The binder covers a surface of the PilZ domain-containing protein from Leptospira where strands and adjoining loops present hydrophobic side chains, bordered by several acidic residues.

Target sequence: MEARVSMDHRKFPRVFPAANEVIEVQLMGLNFLDILSAKDISIGGVAVEVPHLFEGCDLNSPIEMILTLPGRNPLKLKGKVKRKVSASETSIFGVEFGSLDAKAKYLIESYIQSRVQMAS

The starting design, a 64-residue minibinder: SPTFRSLSKREKLRILYRAMRREKRDRKYYRRRGGREGEEEAERILERLQKMKNLVEAIKFDLL

Computed backbone of the complex, before any changes:
């Protein structure tokens, strides 16, 4: 197993919010709008927990989101739903970010680093 | 390519009201189910509904 293979991803790994924090995601597409909570976030995207009865989001269709990291101003982002995984009680949408401007990238990276420091 | 922001006001509202109807149905389910978990989930849904109501107003006044 090559630990070095994941080095770039380890600088900004996938992180989870603390138990008392919420990463809010307002997810908006051509046929749906929902206010969701992220299970995790990386520099490339978010995994959001979706009610199991939720329908109407096609893979790869364009979406817009308003991402609010704990204690930070909301970010308007574009992206796509790249993955939908059904679990026994919830569905998980993997949302890939589109191009991030410098402000959004900095905010997300800063949040990830704060979570890495707290987990160590 | 088309996005939520490019939709007409009427279409944005139609989508949002559909989402609100689903949330209202889910809230009733969790209230009837009861217990601490049920009441907590119902309260979280109510908070989302209040946020969605604010989004309705924002769309009506061309703020979103």
């Amino acid at each position: 197993m090559e630990a070095r293979v994941s080095m770039d991803h380890r600088k900004f790994p996938r992180v989870f919010p603390a138990a008392n924090e919420v990463i809010e995601v307002q997810l908006m597409g051509l046929n749906f709008l929902d206010i969701l909570s992220a299970k995790d976030i990386s520099i490339g995207g978010v995994a959001v927990e979706v009610p199991h009865l939720f329908e109407g989001c096609d893979l790869n269709s364009p979406i817009e989101m308003i991402l609010t990291l704990p204690g930070r101003n909301p970010l308007k982002l574009k992206g796509k739903v790249k993955r939908k995984v059904s679990a026994s009680e919830t569905s998980i949408f993997g949302v890939e970010f589109g191009s991030l401007d410098a402000k959004a990238k900095y905010l997300i990276e800063s949040y990830i680093q704060s979570r890495v420091q707290m987990a160590s | 390519s088309p996005t939520f922001r490019s939709l007409s006001k009427r279409e944005k509202l139609r989508i949002l009201y559909r989402a609100m109807r689903r949330e209202k149905r889910d809230r009733k389910y969790y209230r009837r189910r009861g217990g601490r978990e049920g009441e907590e989930e119902a309260e979280r849904i109510l908070e989302r509904l209040q946020k969605m109501k604010n989004l309705v107003e924002a769309i009506k006044f061309d703020l979103l």

The binder's N-terminal loop lies against target Met28, Leu30 and Glu64, while its two helices cover target Leu33, Asp34 and Ile35. All structures and outcomes here are computed rather than measured, so real binding may differ.

Each design carries one binder mutation and is compared with the reference, the best design so far. A mutation is carried forward only where stated. Three-letter names denote target residues unless assigned to the binder.

## Leucine 7 to phenylalanine

Leucine 7, in the N-terminal loop, rests on Leu30. With phenylalanine, the predicted effect is strongly negative. No reliable binding position emerges, perhaps because the ring fits poorly beside the target loop.

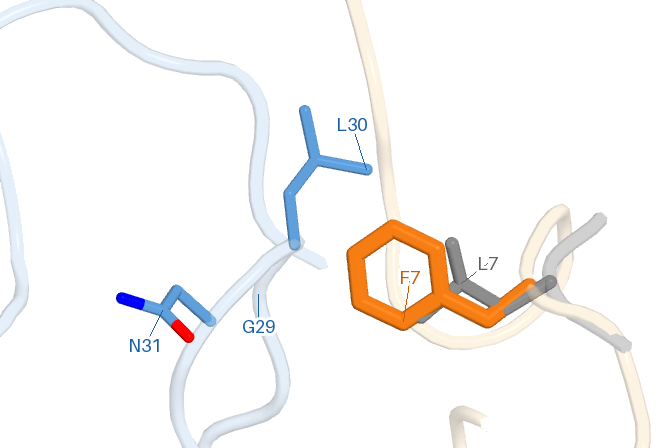
Leucine 7 (gray) to phenylalanine (orange), overlaid on the reference pose, with target Gly29, Leu30 and Asn31 (blue). Here and below, any dashes link polar atoms that lie close in one sampled model; the text goes by what most predictions agree on, which may be fewer bonds.

## Methionine 52 to tryptophan

Methionine 52, in helix 2, touches Ile35. Tryptophan is expected to reduce affinity greatly. The complex becomes uncertain, suggesting too little room for an indole.

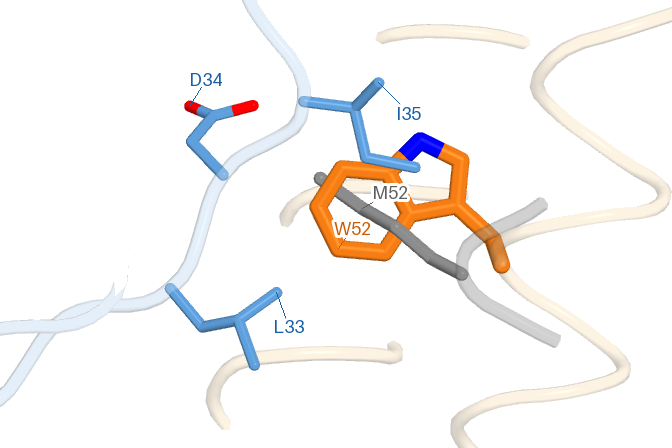
Methionine 52 to tryptophan, with target Leu33, Asp34 and Ile35.

## Phenylalanine 4 to leucine

In the loop, phenylalanine 4 contacts Met28, Gly29 and Leu33, and its backbone hydrogen-bonds to Glu64. Leucine has a strongly negative predicted effect. The binder cannot be placed reliably, possibly because a smaller side chain underfills this hydrophobic patch.

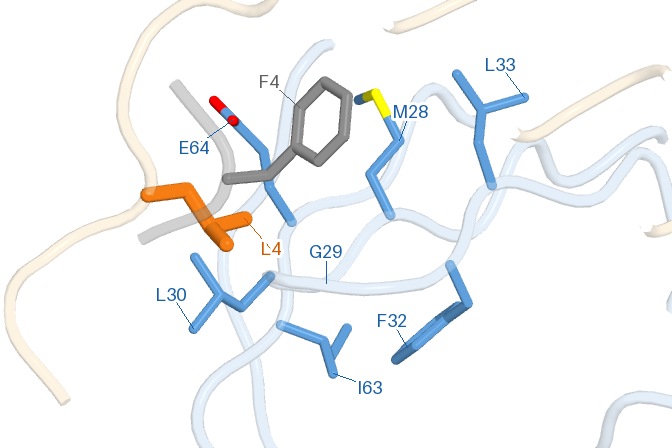
Phenylalanine 4 to leucine, with target Met28, Gly29, Leu33 and Glu64.

## Arginine 48 to valine

Arginine 48, in helix 2, lies against Ile35. Mutation to valine is expected to reduce affinity sharply. No dependable arrangement is found; the loss of reach and positive charge may be responsible.

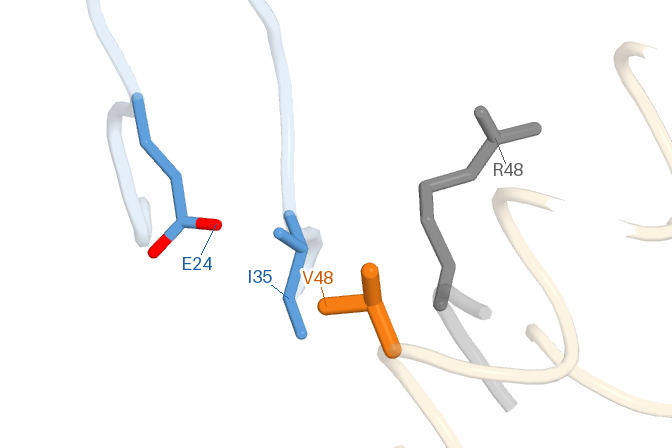
Arginine 48 to valine, overlaid on the reference pose, with target Glu24 and Ile35.

## Arginine 48 to isoleucine

Isoleucine now replaces the same arginine beside Ile35. The predicted effect is again strongly negative. Docking is uncertain, suggesting that a branched hydrocarbon cannot substitute for a long, charged side chain.

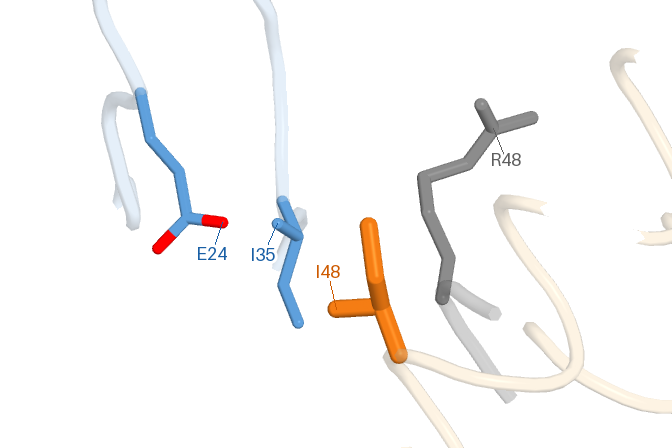
Arginine 48 to isoleucine, overlaid on the reference pose, with target Glu24 and Ile35.

## Arginine 14 to lysine

Arginine 14, in helix 1, has no lasting target contact. With lysine, predicted affinity is essentially unchanged. Lysine also stays unengaged and keeps the charge, which probably explains the tolerance.

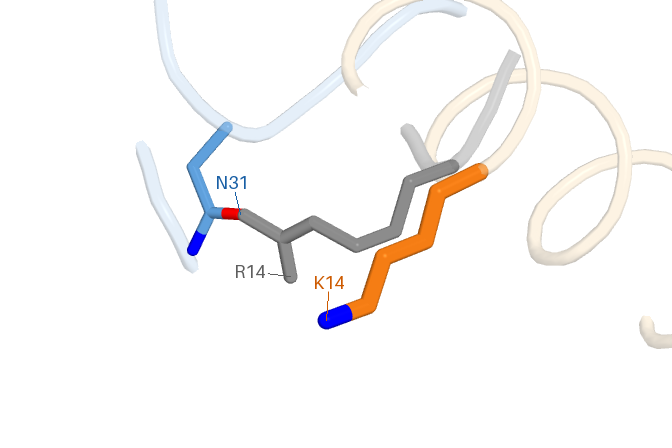
Arginine 14 to lysine, with target Asn31.

## Methionine 52 to isoleucine

This design puts isoleucine in place of the methionine touching Ile35. The predicted effect is large and negative. The binder's placement is unresolved, and since the residues are similar in size, methionine's flexible, unbranched shape may be what matters.

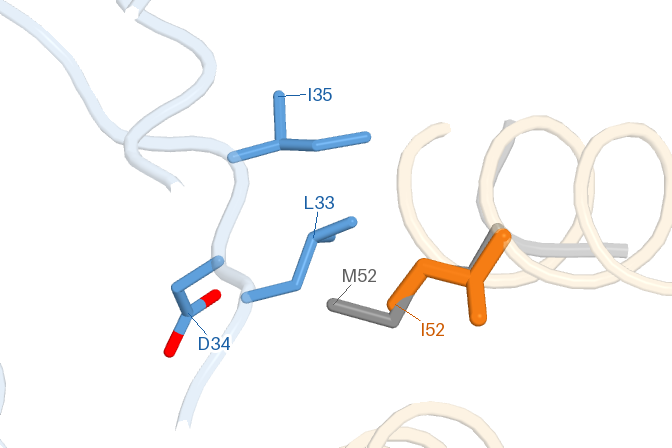
Methionine 52 to isoleucine, with target Leu33, Asp34 and Ile35.

## Arginine 5 to phenylalanine

Loop arginine 5 forms a salt bridge and a backbone hydrogen bond with Glu64, but sits near positively charged Lys76. Phenylalanine is expected to enhance affinity greatly, and this design becomes the reference. The ring contacts Met28, Glu64, Ile66 and Lys76, the backbone bond survives, and binder Thr3 gains a hydrogen bond to Glu64. Burying nonpolar surface and removing repulsion probably outweigh the lost salt bridge.

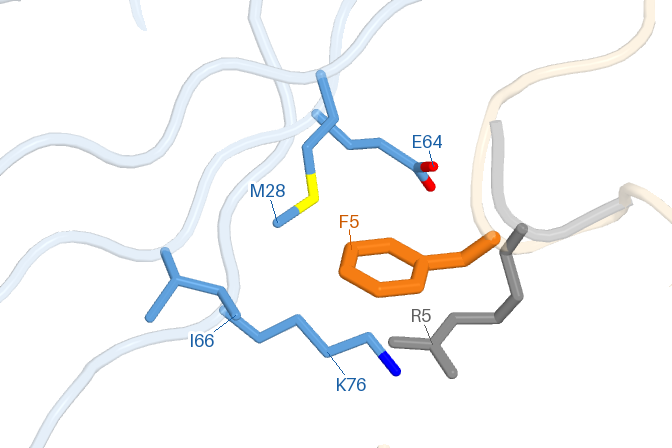
Arginine 5 to phenylalanine, with target Met28, Glu64, Ile66 and Lys76.

## Leucine 64 to aspartate

The binder's C-terminal leucine only grazes Ile66 and Lys76. For aspartate, the predicted effect is negative. It holds no stable contact, and binder Leu55 loses Met28, so even marginal hydrophobic cover may help seat the binder.

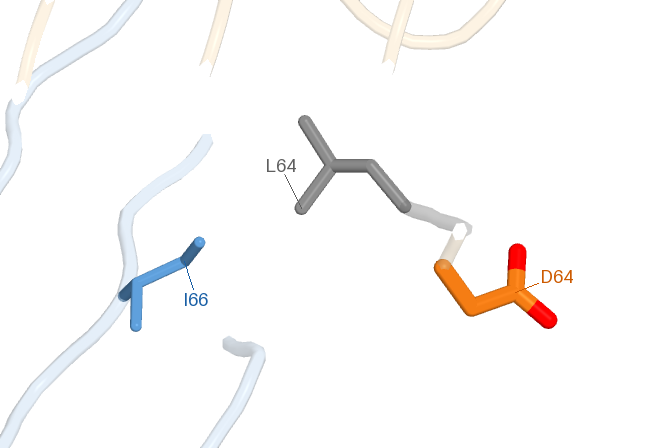
Leucine 64 to aspartate, with target Ile66.

## Isoleucine 15 to tyrosine

Isoleucine 15, in helix 1, meets Leu30 and Phe32. Tyrosine is expected to reduce affinity severely. No clear binding mode remains, plausibly because the large ring crowds the target loop.

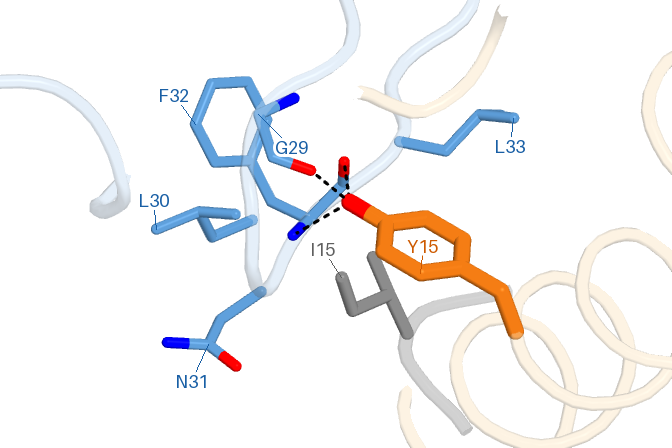
Isoleucine 15 to tyrosine, with target Gly29 through Leu33.

## Arginine 48 to lysine

Here lysine replaces the arginine lying against Ile35. The predicted effect is positive, and the mutation joins binder Phe5 in the reference. Lysine retains Ile35 and adds a salt bridge to Asp34, although binder Met52 loses its Ile35 contact. Its compact charged tip may reach the aspartate more readily than a broad guanidinium.

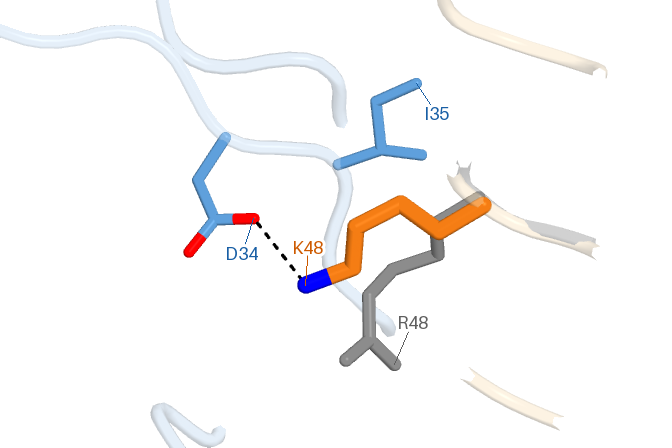
Arginine 48 to lysine, with target Asp34 and Ile35.

## Isoleucine 15 to leucine

In the new reference, isoleucine 15 touches Leu30. Its isomer leucine is expected to reduce affinity. Leucine keeps Leu30 and adds Asn31, so the contacts do not explain the decline.

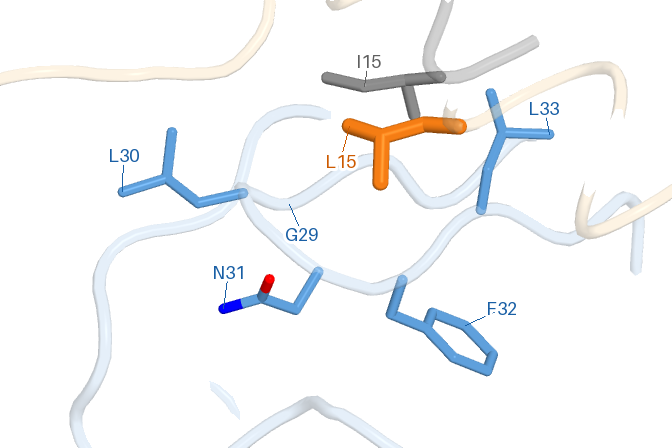
Isoleucine 15 to leucine, with target Gly29 through Leu33.

## Lysine 51 to arginine

Lysine 51, in helix 2, forms a salt bridge with Glu24 and leans on Ile35. The predicted effect of arginine is neutral, and lysine stays. Arginine preserves the bridge but leaves Ile35, which binder Met52 regains, so the changes may cancel.

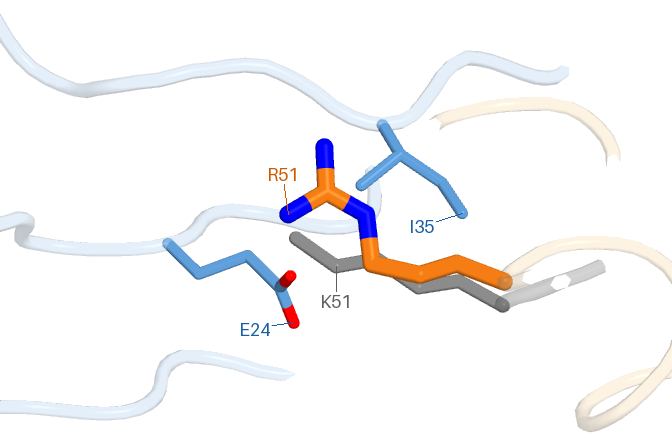
Lysine 51 to arginine, with target Glu24 and Ile35.

## Leucine 7 to histidine

Histidine replaces the loop leucine resting on Leu30. The predicted effect is negative. Histidine keeps that contact and hydrogen-bonds to the Leu30 backbone, but binder Phe4, Ile15 and Ala19 lose Gly29, Leu30 and Leu33, respectively. Accommodating the ring seems to disturb neighbouring packing.

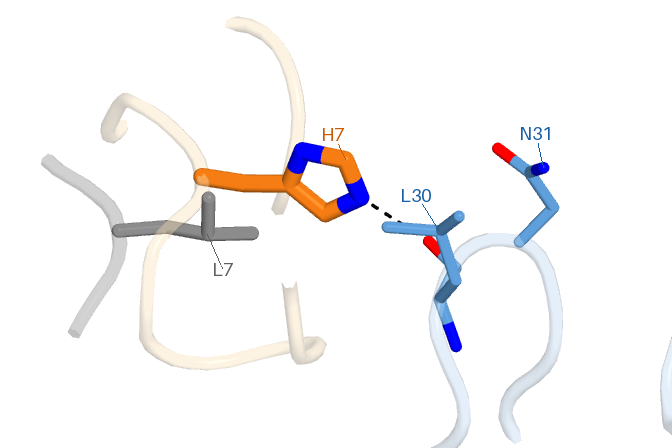
Leucine 7 to histidine, with target Leu30 and Asn31.

## Aspartate 26 to arginine

Aspartate 26, in helix 1, makes no persistent target contact. Arginine is expected to enhance affinity and is carried into the reference. It lies against Pro51 and His52 and hydrogen-bonds to the Pro51 backbone, while binder Met52 recovers Ile35. The longer side chain apparently extends the interface to a loop beyond aspartate's reach.

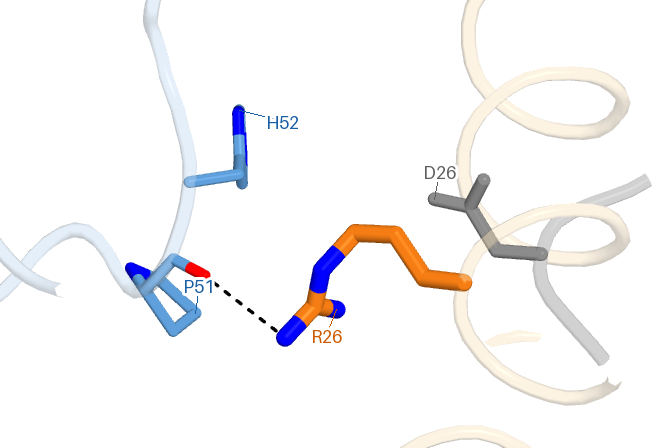
Aspartate 26 to arginine, with target Pro51 and His52.

## Lysine 48 to arginine

Lysine 48, which pairs with Asp34 and touches Ile35, reverts to arginine. The reversal has a negative predicted effect. The Ile35 contact remains, but the salt bridge disappears and binder Arg26 loses its packing against Pro51. This supports the bridge as the likely source of lysine's advantage.

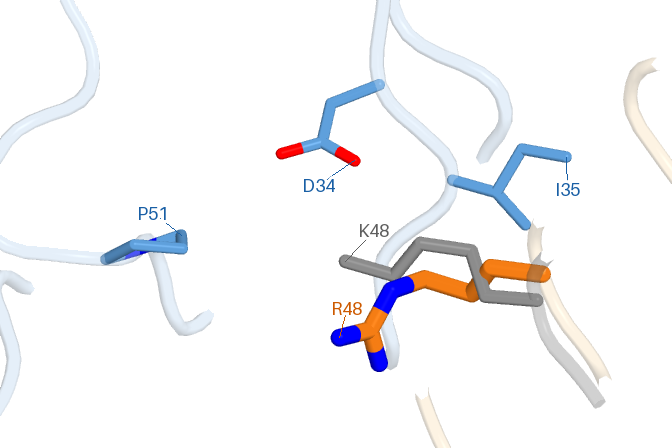
Lysine 48 to arginine, with target Asp34, Ile35 and Pro51.

## Methionine 52 to lysine

Methionine 52, again touching Ile35, becomes lysine. This mutation is expected to reduce affinity greatly. Lysine contacts Leu33 and pairs with Asp34, while binder Arg22 loses its Asp34 salt bridge, its hydrogen bond to the Leu33 backbone and its His52 contact. The new charge appears to displace a better-connected partner.

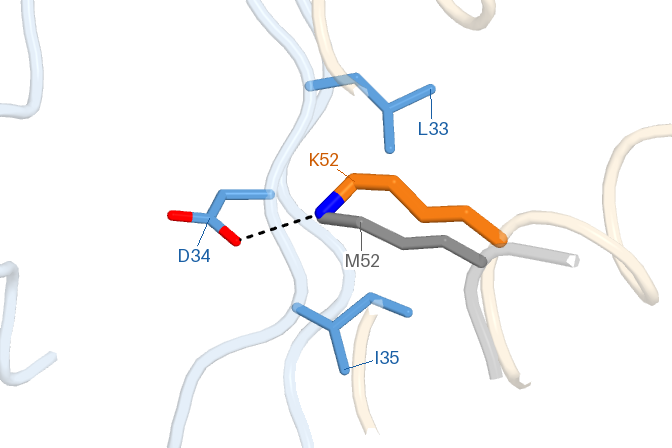
Methionine 52 to lysine, with target Leu33, Asp34 and Ile35.

## Phenylalanine 4 to valine

Valine replaces the ring covering Met28, Gly29 and Leu33. The predicted effect is strongly negative. Valine touches Met28, Gly29, Ile63 and Glu64 but misses Leu33, and the hydrogen bonds to Glu64 from binder positions 3 and 4 vanish. The ring probably holds the loop in register.

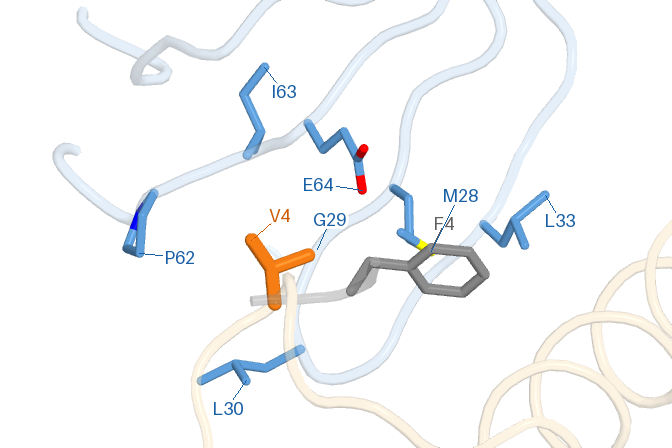
Phenylalanine 4 to valine, with target Met28, Gly29, Leu33, Ile63 and Glu64.

## What the predictions favor

The best design combines arginine 5 to phenylalanine, aspartate 26 to arginine and arginine 48 to lysine. Its interface is confidently modelled, and the mutations together are expected to enhance affinity greatly over the start.

Final sequence: SPTFFSLSKREKLRILYRAMRREKRRRKYYRRRGGREGEEEAERILEKLQKMKNLVEAIKFDLL

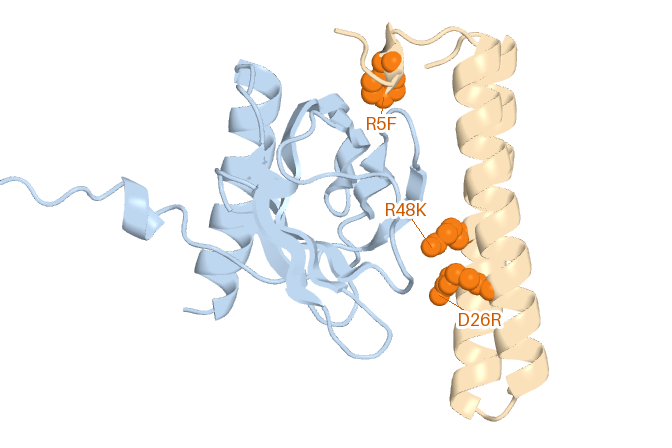
The final complex, with the target pale blue, the binder pale orange and side chains that differ from the start as orange spheres.

In the binder's loop, the predictions favor phenylalanines at positions 4 and 5, covering the hydrophobic surface around target Met28 while their backbone bonds to Glu64. Beside target Leu30, they prefer the aliphatic binder residues Leu7 and Ile15, and at the C terminus leucine fares better than aspartate.

Along the helices, they favor flexible, uncharged binder Met52 against target Ile35, with long, positive side chains around it. Binder Lys48 and Arg22 pair with target Asp34, lysine or arginine at position 51 pairs with target Glu24, and binder Arg26 reaches target Pro51 and His52.

They disfavor smaller aliphatic residues at binder position 4, rings at 7 and 15, branched hydrophobic residues at 48, and bulk, branching or positive charge at 52. A new hydrogen bond or salt bridge appears to help little when it comes at the cost of a well-connected neighbour.